# Substitutions in a minibinder designed against NhaX

Target, the stress response protein NhaX from Paraburkholderia: MYEKILMAFDGSETSKRALAEALRIARLTGAQLYVANVIDILAPFGMGLAYVPVDLIAMYREDAKRLLEAARDEAKAADVHCETELLQLQSVTDSVADCLNRCVTRVGAQLVVLGTHGRRGVRRALLGSVAEEFVRETDRPVLLVRGLS

Starting binder, 92 residues: DDDFVSLDLLAALESSPNGDPIPVGLDSDEDFHVTVFINEKTKKAFVTLEDDDGDSVTLALPLKQFRKLFKGKPLNASTFYKLVEKFIKENQ

A model of the two together, with the target as the first chain:
């Protein structure tokens, strides 16, 4: 089992469909699936907070763990080898896309699977800013999964 | 600036506005359509598999790799996932 697929999961409907598609491909190829969640600890600063309380960080981490465990359970039900990656922005100039790109390099992913929109994506846009930035920056193949619900 | 002409337009496009059309076909179940969009400026290909309900999956890859993988084979719903599989293996 030496093929590697990375998918980003945030619990949104499009990311749930992206997870389903990533599992289908992992079954087809025998690949190892990596499911990543990126904690954006800088989002509170965009909402006007001058400091991120420790309790808020802990709450973000517990939410991320819950999402990743749900994804792990779904992978187990599909008989897919799955590892989870809990990722976090590293600086004020970091982005979710850059964080994902570092994970791609670190795990050696050959394919990246993303939903077209994230948990807080703009409904009228066809592609969320994270997916757009990631596709623009990476030279890895990206499978974009669009869901309508 | 043209990388994403691109993805905002991709869901609305059934052909390659920046390149030659590539043959597409329907799966035996006929509920799926495959389209190809090529951005000549960014040298990326976007291969979309779409059903009648508007759900879709798009593979974005470098144009050079797309041409190598596509050579001599019809691209349709039944071959879409074989293309994905080949691309994964070529990135070893």
């Amino acid at each position: 089992m030496y093929e590697k697929i990375l998918m980003a999961f945030d619990g949104s409907e499009t990311s749930k469909r992206a997870l389903a598609e990533a599992l289908r491909i992992a079954r087809l190829t025998g690949a190892q699936l990596y499911v990543a969640n990126v904690i954006d600890i800088l989002a509170p600063f965009g909402m006007g907070l001058a400091y991120v309380p420790v309790d808020l960080i802990a709450m973000y981490r517990e939410d991320a763990k819950r999402l990743l465990e749900a994804a792990r359970d779904e992978a187990k039900a599909a008989d897919v080898h799955c590892e989870t990656e809990l990722l976090q922005l590293q600086s004020v100039t970091d982005s979710v896309a850059d964080c994902l790109n570092r994970c791609v390099t670190r795990v050696g992913a050959q394919l990246v699977v993303l939903g077209t929109h994230g948990r807080r994506g703009v409904r009228r846009a066809l592609l969320g800013s994270v997916a757009e930035e990631f596709v623009r920056e990476t030279d890895r193949p990206v499978l974009l999964v669009r869901g309508l619900s | 600036d043209d990388d994403f002409v691109s993805l905002d337009l991709l869901a609305a496009l059934e052909s390659s506005p920046n390149g030659d059309p590539i043959p597409v076909g329907l799966d035996s179940d006929e509920d799926f359509h495959v389209t190809v969009f090529i951005n000549e400026k960014t040298k990326k290909a976007f291969v979309t598999l779409e059903d009648d309900d508007g759900d879709s999956v798009t593979l974005a890859l470098p144009l050079k790799q797309f041409r190598k993988l596509f050579k001599g084979k019809p691209l349709n719903a039944s071959t879409f996932y074989k293309l994905v599989e080949k691309f994964i293996k070529e990135n070893q």

The site comprised a target strand running through Val142, Leu143, Leu144 and Arg146, the adjoining loops, and a helix bearing Arg17, Glu21, Arg24, Ile25 and Thr29. The binder's fourth strand paired with the target strand through backbone hydrogen bonds, while its third helix lay against the target helix and nearby side chains.

All structures and effects were computed, and none was measured experimentally. Each candidate carried substitutions in the binder and was compared with the incumbent, the best design up to that point.

## Ile88Val and Asn91Ala

Ile88Val with Asn91Ala increased predicted affinity. In the third helix, Val88 kept isoleucine's contacts with target Glu3, Ile5 and Leu111 and added Thr29. In the following loop, Ala91 packed against target Gln110, which asparagine had only grazed. The smaller side chains may have let the helix end settle more snugly. Both were carried forward.

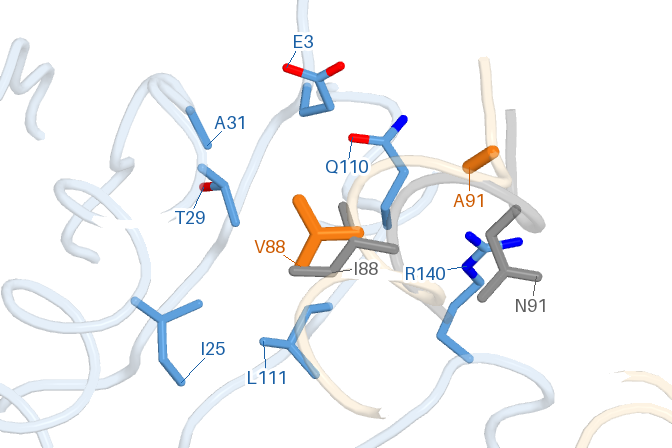
Ile88Val and Asn91Ala near target Glu3, Thr29, Gln110 and Leu111, with old side chains gray, new ones orange and target residues blue. Throughout, dashed lines are the polar contacts of just the one model drawn; a bond that most other predictions lack is treated as absent in the text.

## Leu9Asp, Ser15Asn and Glu85Ala

The candidate bearing Leu9Asp, Ser15Asn and Glu85Ala was predicted to bind better. Positions 9 and 15, in the first helix and a loop, made no stable target contact before or after. In the third helix, Glu85 had rested on target Thr29, whereas alanine only brushed Leu28 and Thr29. Removing a charge beside this largely nonpolar patch may have helped, although its effect was not isolated. All three entered the incumbent.

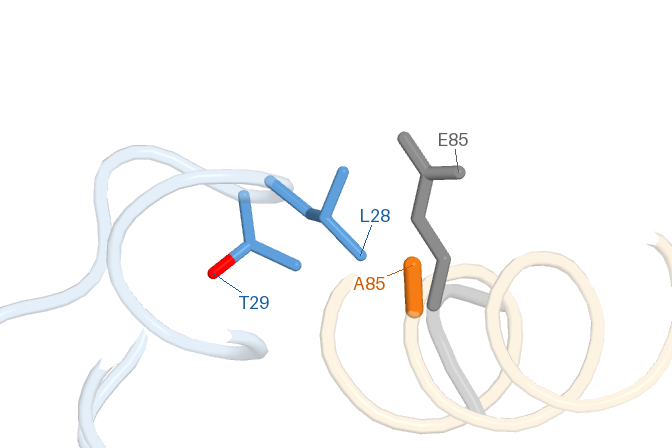
Glu85Ala beside target Leu28 and Thr29.

## Leu59Glu and Tyr81Phe

Predicted affinity was far lower with Leu59Glu and Tyr81Phe, and the incumbent stood. No reliable binding arrangement emerged. Leu59, on the pairing strand, had packed against target Leu143, a poor neighbour for a carboxylate. Tyr81, in the third helix, had contacted target Arg24 and Ile25 and hydrogen-bonded to Glu21, a bond for which phenylalanine lacks the hydroxyl. Either change could have been responsible.

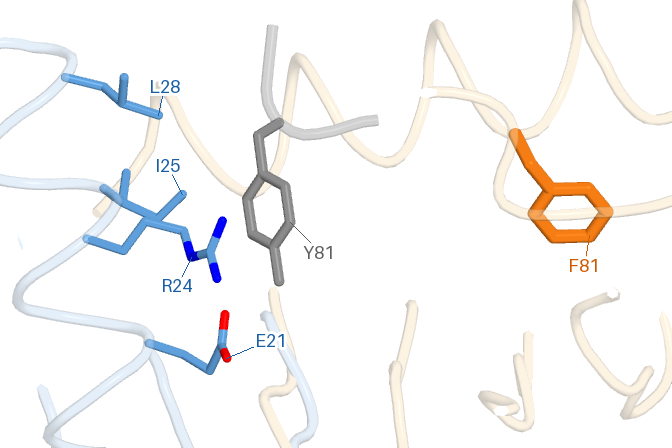
Tyr81Phe laid onto the incumbent's pose, near target Glu21, Arg24 and Ile25.

## Val57Glu, Tyr81Val and Ala91Arg

Together, Val57Glu, Tyr81Val and Ala91Arg were predicted to be very harmful and were dropped. Val57, on the pairing strand, had contacted target Glu21 and Leu143. Glutamate exchanged Leu143 for Val145 and brought its negative charge close to Glu21, probably causing repulsion. Val81 retained only target Arg24 among tyrosine's partners, and Arg91 lost the contact with target Gln110.

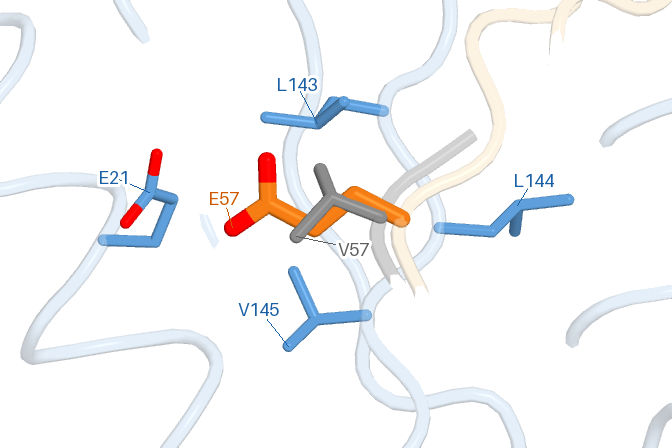
Val57Glu among target Glu21, Leu143 and Val145.

## Ala12Lys and Lys89Thr

Ala12Lys with Lys89Thr left predicted affinity about the same, and neither was kept. Position 12, in the first helix, had no persistent target contact with either residue. Although the binder shifted, Thr89 in the third helix packed against target Thr29 as lysine had, suggesting that this contact did not require a long, charged side chain.

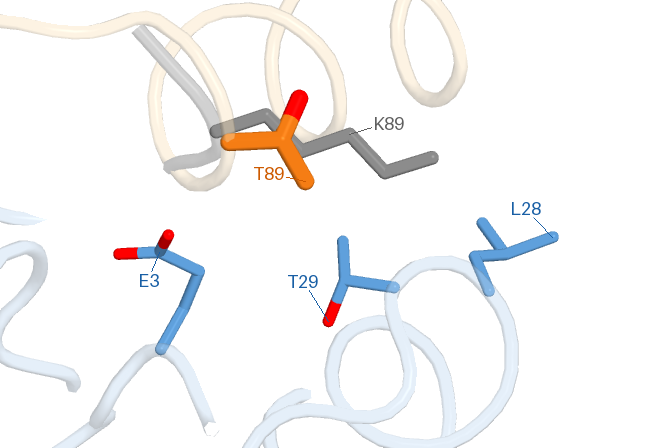
Lys89Thr near target Glu3 and Thr29.

## Ala11Leu and Val88Asn

Predicted affinity decreased sharply with Ala11Leu and Val88Asn, so both were discarded. Position 11, in the first helix, remained without stable target contacts. Val88 had nestled among target Glu3, Thr29 and Leu111, but asparagine only skimmed Gln110 and Leu111. Binder Tyr81, Lys89 and Ala91 also lost their packing on target Ile25, Thr29 and Gln110, respectively. A polar amide in this partly hydrophobic recess probably loosened the helix.

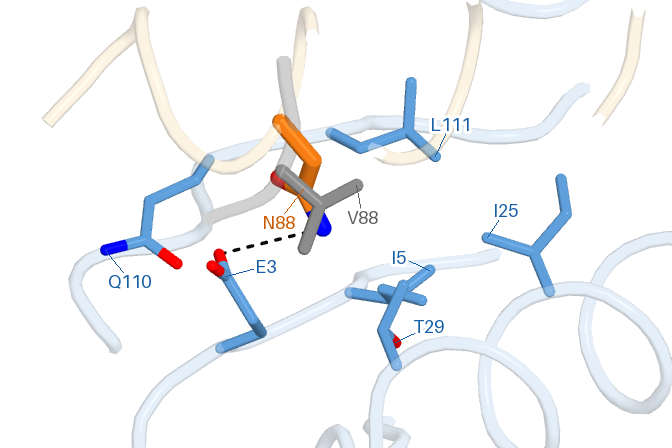
Val88Asn among target Glu3, Thr29, Gln110 and Leu111.

## Tyr81Lys and Lys89Asn

The candidate with Tyr81Lys and Lys89Asn was predicted to bind much worse and was set aside. Lysine might have paired with target Glu21, but it formed no lasting contact in place of tyrosine's packing and hydrogen bond. Asn89 left target Thr29 and merely grazed Glu3. The binder moved, separating its Val57 from target Glu21 and its Phe80 from target Leu143, consistent with the aromatic ring having anchored the helix.

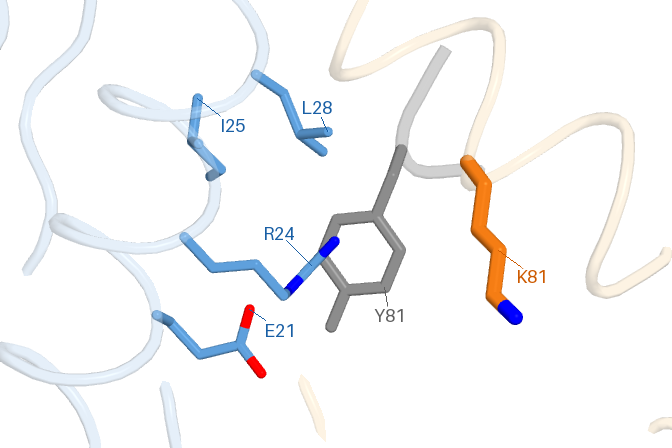
Tyr81Lys facing target Glu21, Arg24 and Ile25.

## Val57Ala and Ala85Val

Val57Ala with Ala85Val lowered predicted affinity, leaving the incumbent in place. Alanine gave up valine's packing against target Glu21 and Leu143, making only slight contact with the target strand. Val85 packed against target Leu28 and Thr29, but binder Tyr81 lost target Ile25. The loss could have reflected an underfilled position 57, crowding at 85, or both.

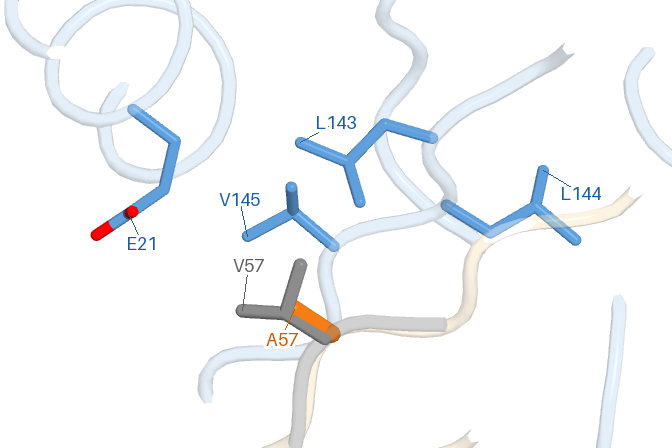
Val57Ala near target Glu21, Leu143 and Val145.

## Glu14Arg and Lys89His

Predicted affinity was lower with Glu14Arg and Lys89His, and the pair was not retained. Loop position 14 made no regular target contact with either charge. His89 replaced packing on target Thr29 with a hydrogen bond to Glu3, and the binder shifted. The new bond may not have compensated for the lost packing, though the charge reversal could also have mattered.

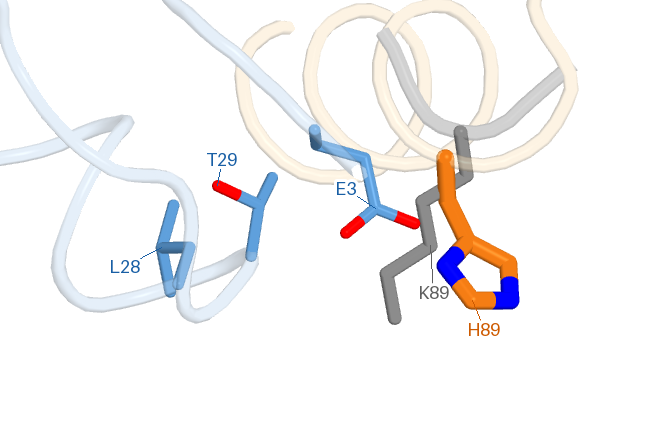
Lys89His beside target Glu3 and Thr29.

## Leu13Tyr and Ala85Leu

Leu13Tyr and Ala85Leu were jointly predicted to be harmful and went no further. Neither residue at loop position 13 engaged the target steadily. Leu85 packed on target Leu28 and Thr29, which alanine had only brushed, but binder Tyr81 again lost target Ile25, and binder Val57 lost target Glu21. As with valine, added bulk at 85 may have displaced more useful contacts.

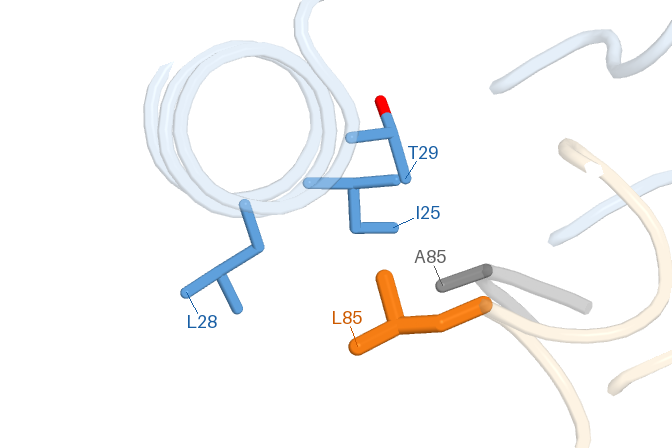
Ala85Leu near target Ile25, Leu28 and Thr29.

## Lys44Leu and Val88Pro

With Lys44Leu and Val88Pro, predicted affinity fell steeply, and the incumbent remained. Lys44, on the third strand, had hydrogen-bonded to the backbone of target Val135 and Thr138; leucine lacked a side-chain donor and scarcely reached Val135. Pro88 held none of valine's contacts, plausibly because proline distorts helices. The binder shifted, its Tyr81 losing packing on target Glu21 and its Lys89 on target Thr29.

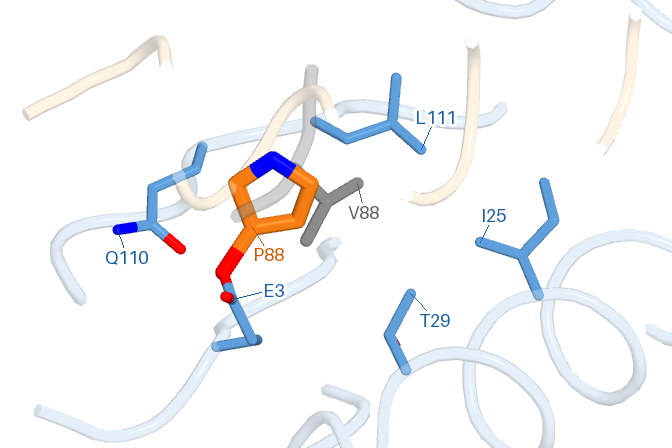
Val88Pro near target Glu3, Thr29 and Leu111.

## Leu13Met and Phe87Val

Predicted affinity was higher with Leu13Met and Phe87Val. Position 13 still had no stable target contact. Phe87, in the third helix, had touched target Pro141 in the starting design but no longer did so consistently in the incumbent. Valine restored that packing, the binder shifted, and its Val88 regained target Ile5. The smaller hydrophobic residue may have seated the helix better, although methionine could have contributed indirectly. This candidate became the incumbent.

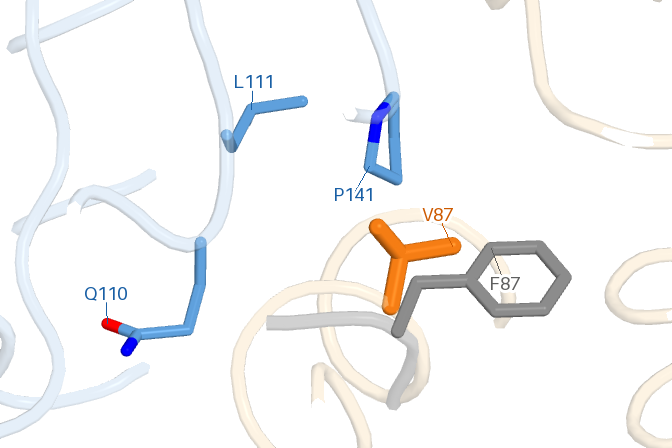
Phe87Val near target Gln110, Leu111 and Pro141.

## Asp53Glu, Asp55Asn and Thr58Ile

The combination of Asp53Glu, Asp55Asn and Thr58Ile was predicted to be harmless but offered no gain, and was not adopted. Loop position 53 still only grazed target Leu148. On the pairing strand, Asn55 lost the salt bridge to target Arg17 but kept the hydrogen bond to the Leu148 backbone. Ile58 preserved backbone pairing with target Leu144 and added packing against it. These effects may have been small or may have cancelled.

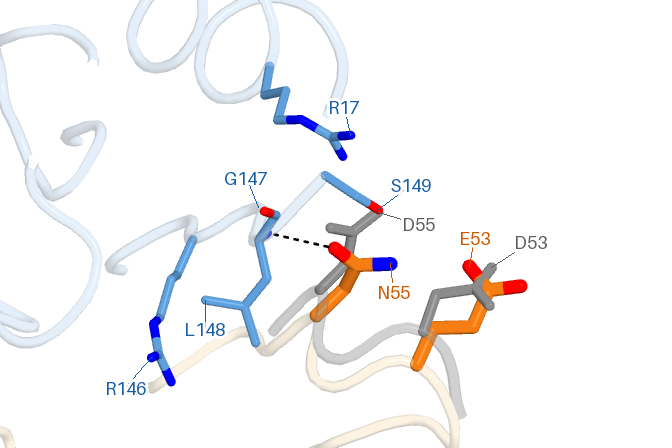
Asp55Asn and Asp53Glu near target Arg17, Arg146 and Leu148.

## Leu59Phe, Pro62Glu and Tyr81Glu

The candidate carrying Leu59Phe, Pro62Glu and Tyr81Glu was predicted to bind far worse and was rejected. Its position on the target could not be modelled with confidence. Phenylalanine may have been too bulky for leucine's place against target Leu143, while Glu81 removed the ring and risked repelling target Glu21. Pro62, on the pairing strand, had lain at the edge of target Asp139, another unpromising neighbour for glutamate.

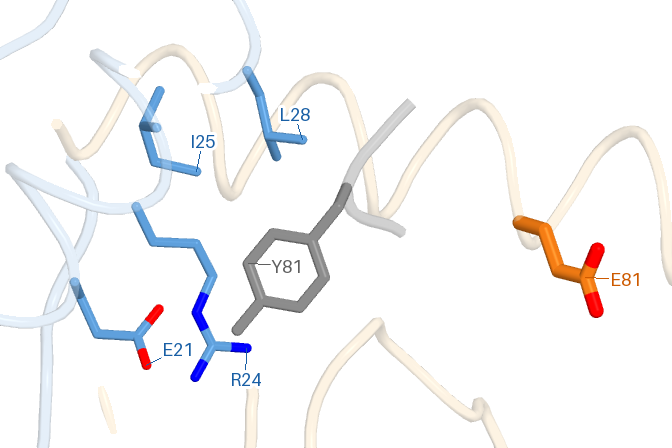
Tyr81Glu laid onto the incumbent's pose, near target Glu21, Arg24 and Ile25.

## Val57Leu and Ala60Val

Predicted affinity barely changed with Val57Leu and Ala60Val, so the incumbent was kept. Leu57 retained target Glu21 and traded Leu143 for Val145, while Val60 maintained backbone pairing with target Val142. Binder Phe4 gained target Leu127, and binder Leu7 gained target Ala125 and Leu144. These additions may have been offset as binder Asp55 lost its salt bridge to target Arg17 and binder Leu59 lost target Leu143.

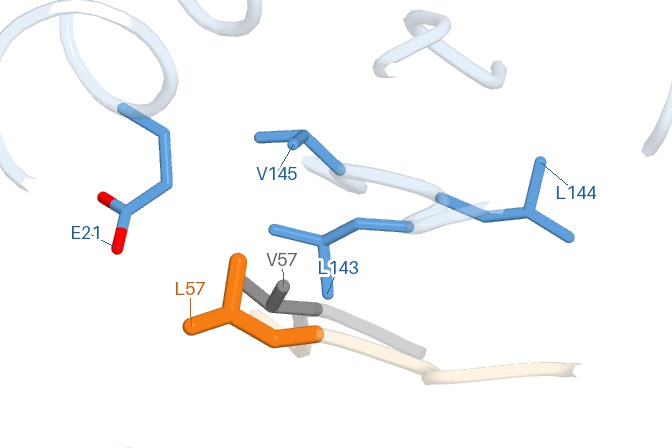
Val57Leu among target Glu21, Leu143 and Val145.

## Lys44Arg, Asp55Asn and Val57Leu

Lys44Arg, Asp55Asn and Val57Leu were together predicted to be neutral and were not carried forward. Arginine preserved lysine's hydrogen bonds to the backbone of target Val135 and Thr138, though not its packing on Val135. Asn55 again gave up target Arg17, and Leu57 again moved from target Leu143 to Val145. Binder Leu59 lost target Leu143, while binder Leu10 gained target Leu127. The salt bridge appeared dispensable in this setting.

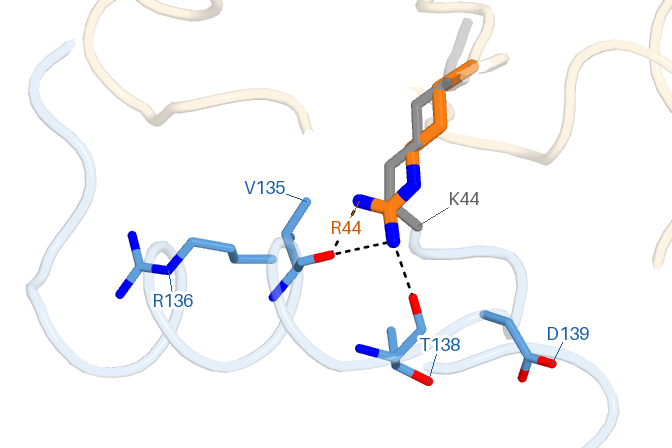
Lys44Arg beside target Val135 and Thr138.

## Thr58Val and Leu61Tyr

Thr58Val with Leu61Tyr decreased predicted affinity, and neither was retained. Both lay on the pairing strand, where Val58 kept the backbone bond to target Leu144 and Tyr61 packed on target Pro141 as leucine had. The binder shifted, perhaps to accommodate the ring, but the contacts themselves did not explain the decrease.

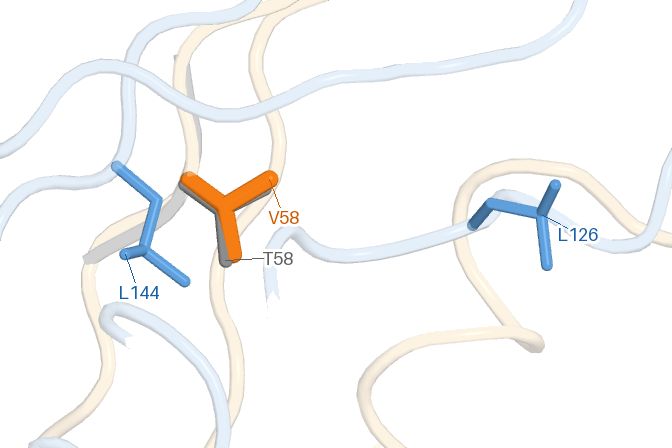
Thr58Val near target Leu126 and Leu144.

## Thr58Ile and Gln65Leu

The candidate with Thr58Ile and Gln65Leu was predicted to bind about as well as the incumbent and did not replace it. Ile58 again added packing on target Leu144 to its backbone bond, while position 65, in the second helix, remained at the fringe of target Pro141. Binder Asp55 lost its salt bridge to target Arg17, possibly offsetting the extra packing.

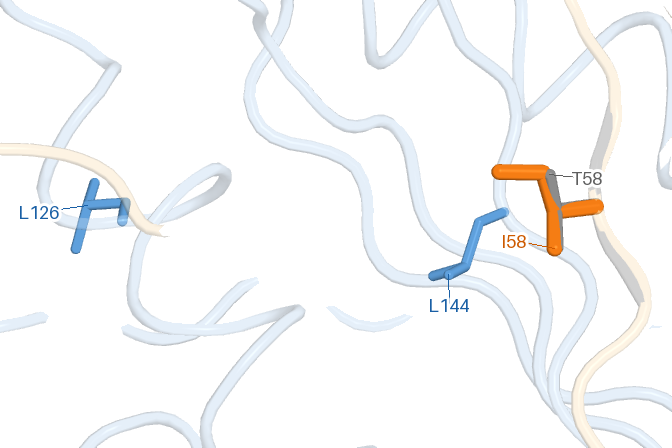
Thr58Ile near target Leu126 and Leu144.

## Final design and preferences of the site

The best design combined Leu9Asp, Leu13Met, Ser15Asn, Glu85Ala, Phe87Val, Ile88Val and Asn91Ala. It was predicted to bind far better than the starting binder, with a confidently modelled interface.

Final binder: DDDFVSLDDLAAMENSPNGDPIPVGLDSDEDFHVTVFINEKTKKAFVTLEDDDGDSVTLALPLKQFRKLFKGKPLNASTFYKLVAKVVKEAQ

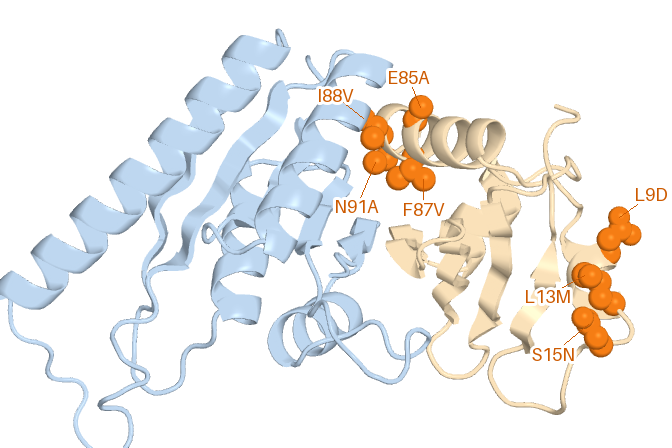
The final complex, with the target pale blue, the binder pale orange and side chains that differ from the start as orange spheres.

Because substitutions were always made in groups, preferences at single positions remained inferences. The predictions favored backbone pairing of binder Ser56, Thr58 and Ala60 with target Arg146, Leu144 and Val142, supported by aliphatic side chains: valine or leucine at 57, and leucine at 59 and 61. They also favored a long, basic hydrogen-bond donor at binder position 44, reaching the backbone of target Val135 and Thr138. Binder Glu50 formed a salt bridge with target Arg146 in the final model, while the bridge from binder Asp55 to target Arg17 seemed optional.

Along the binder's third helix, the predictions favored keeping Tyr81, with its ring on target Arg24 and Ile25 and its hydroxyl toward Glu21; every candidate that replaced it fared far worse. Binder Phe80 and Val84 supplied hydrophobic packing on target Leu143 and Ile25. Toward the helix end, compact nonpolar residues were preferred, with alanine at 85 and 91 and valine at 87 and 88, alongside lysine or threonine at 89 against target Thr29. The predictions argued against acidic residues facing target Glu21 or Leu143, added bulk at binder position 85, and asparagine or proline at 88.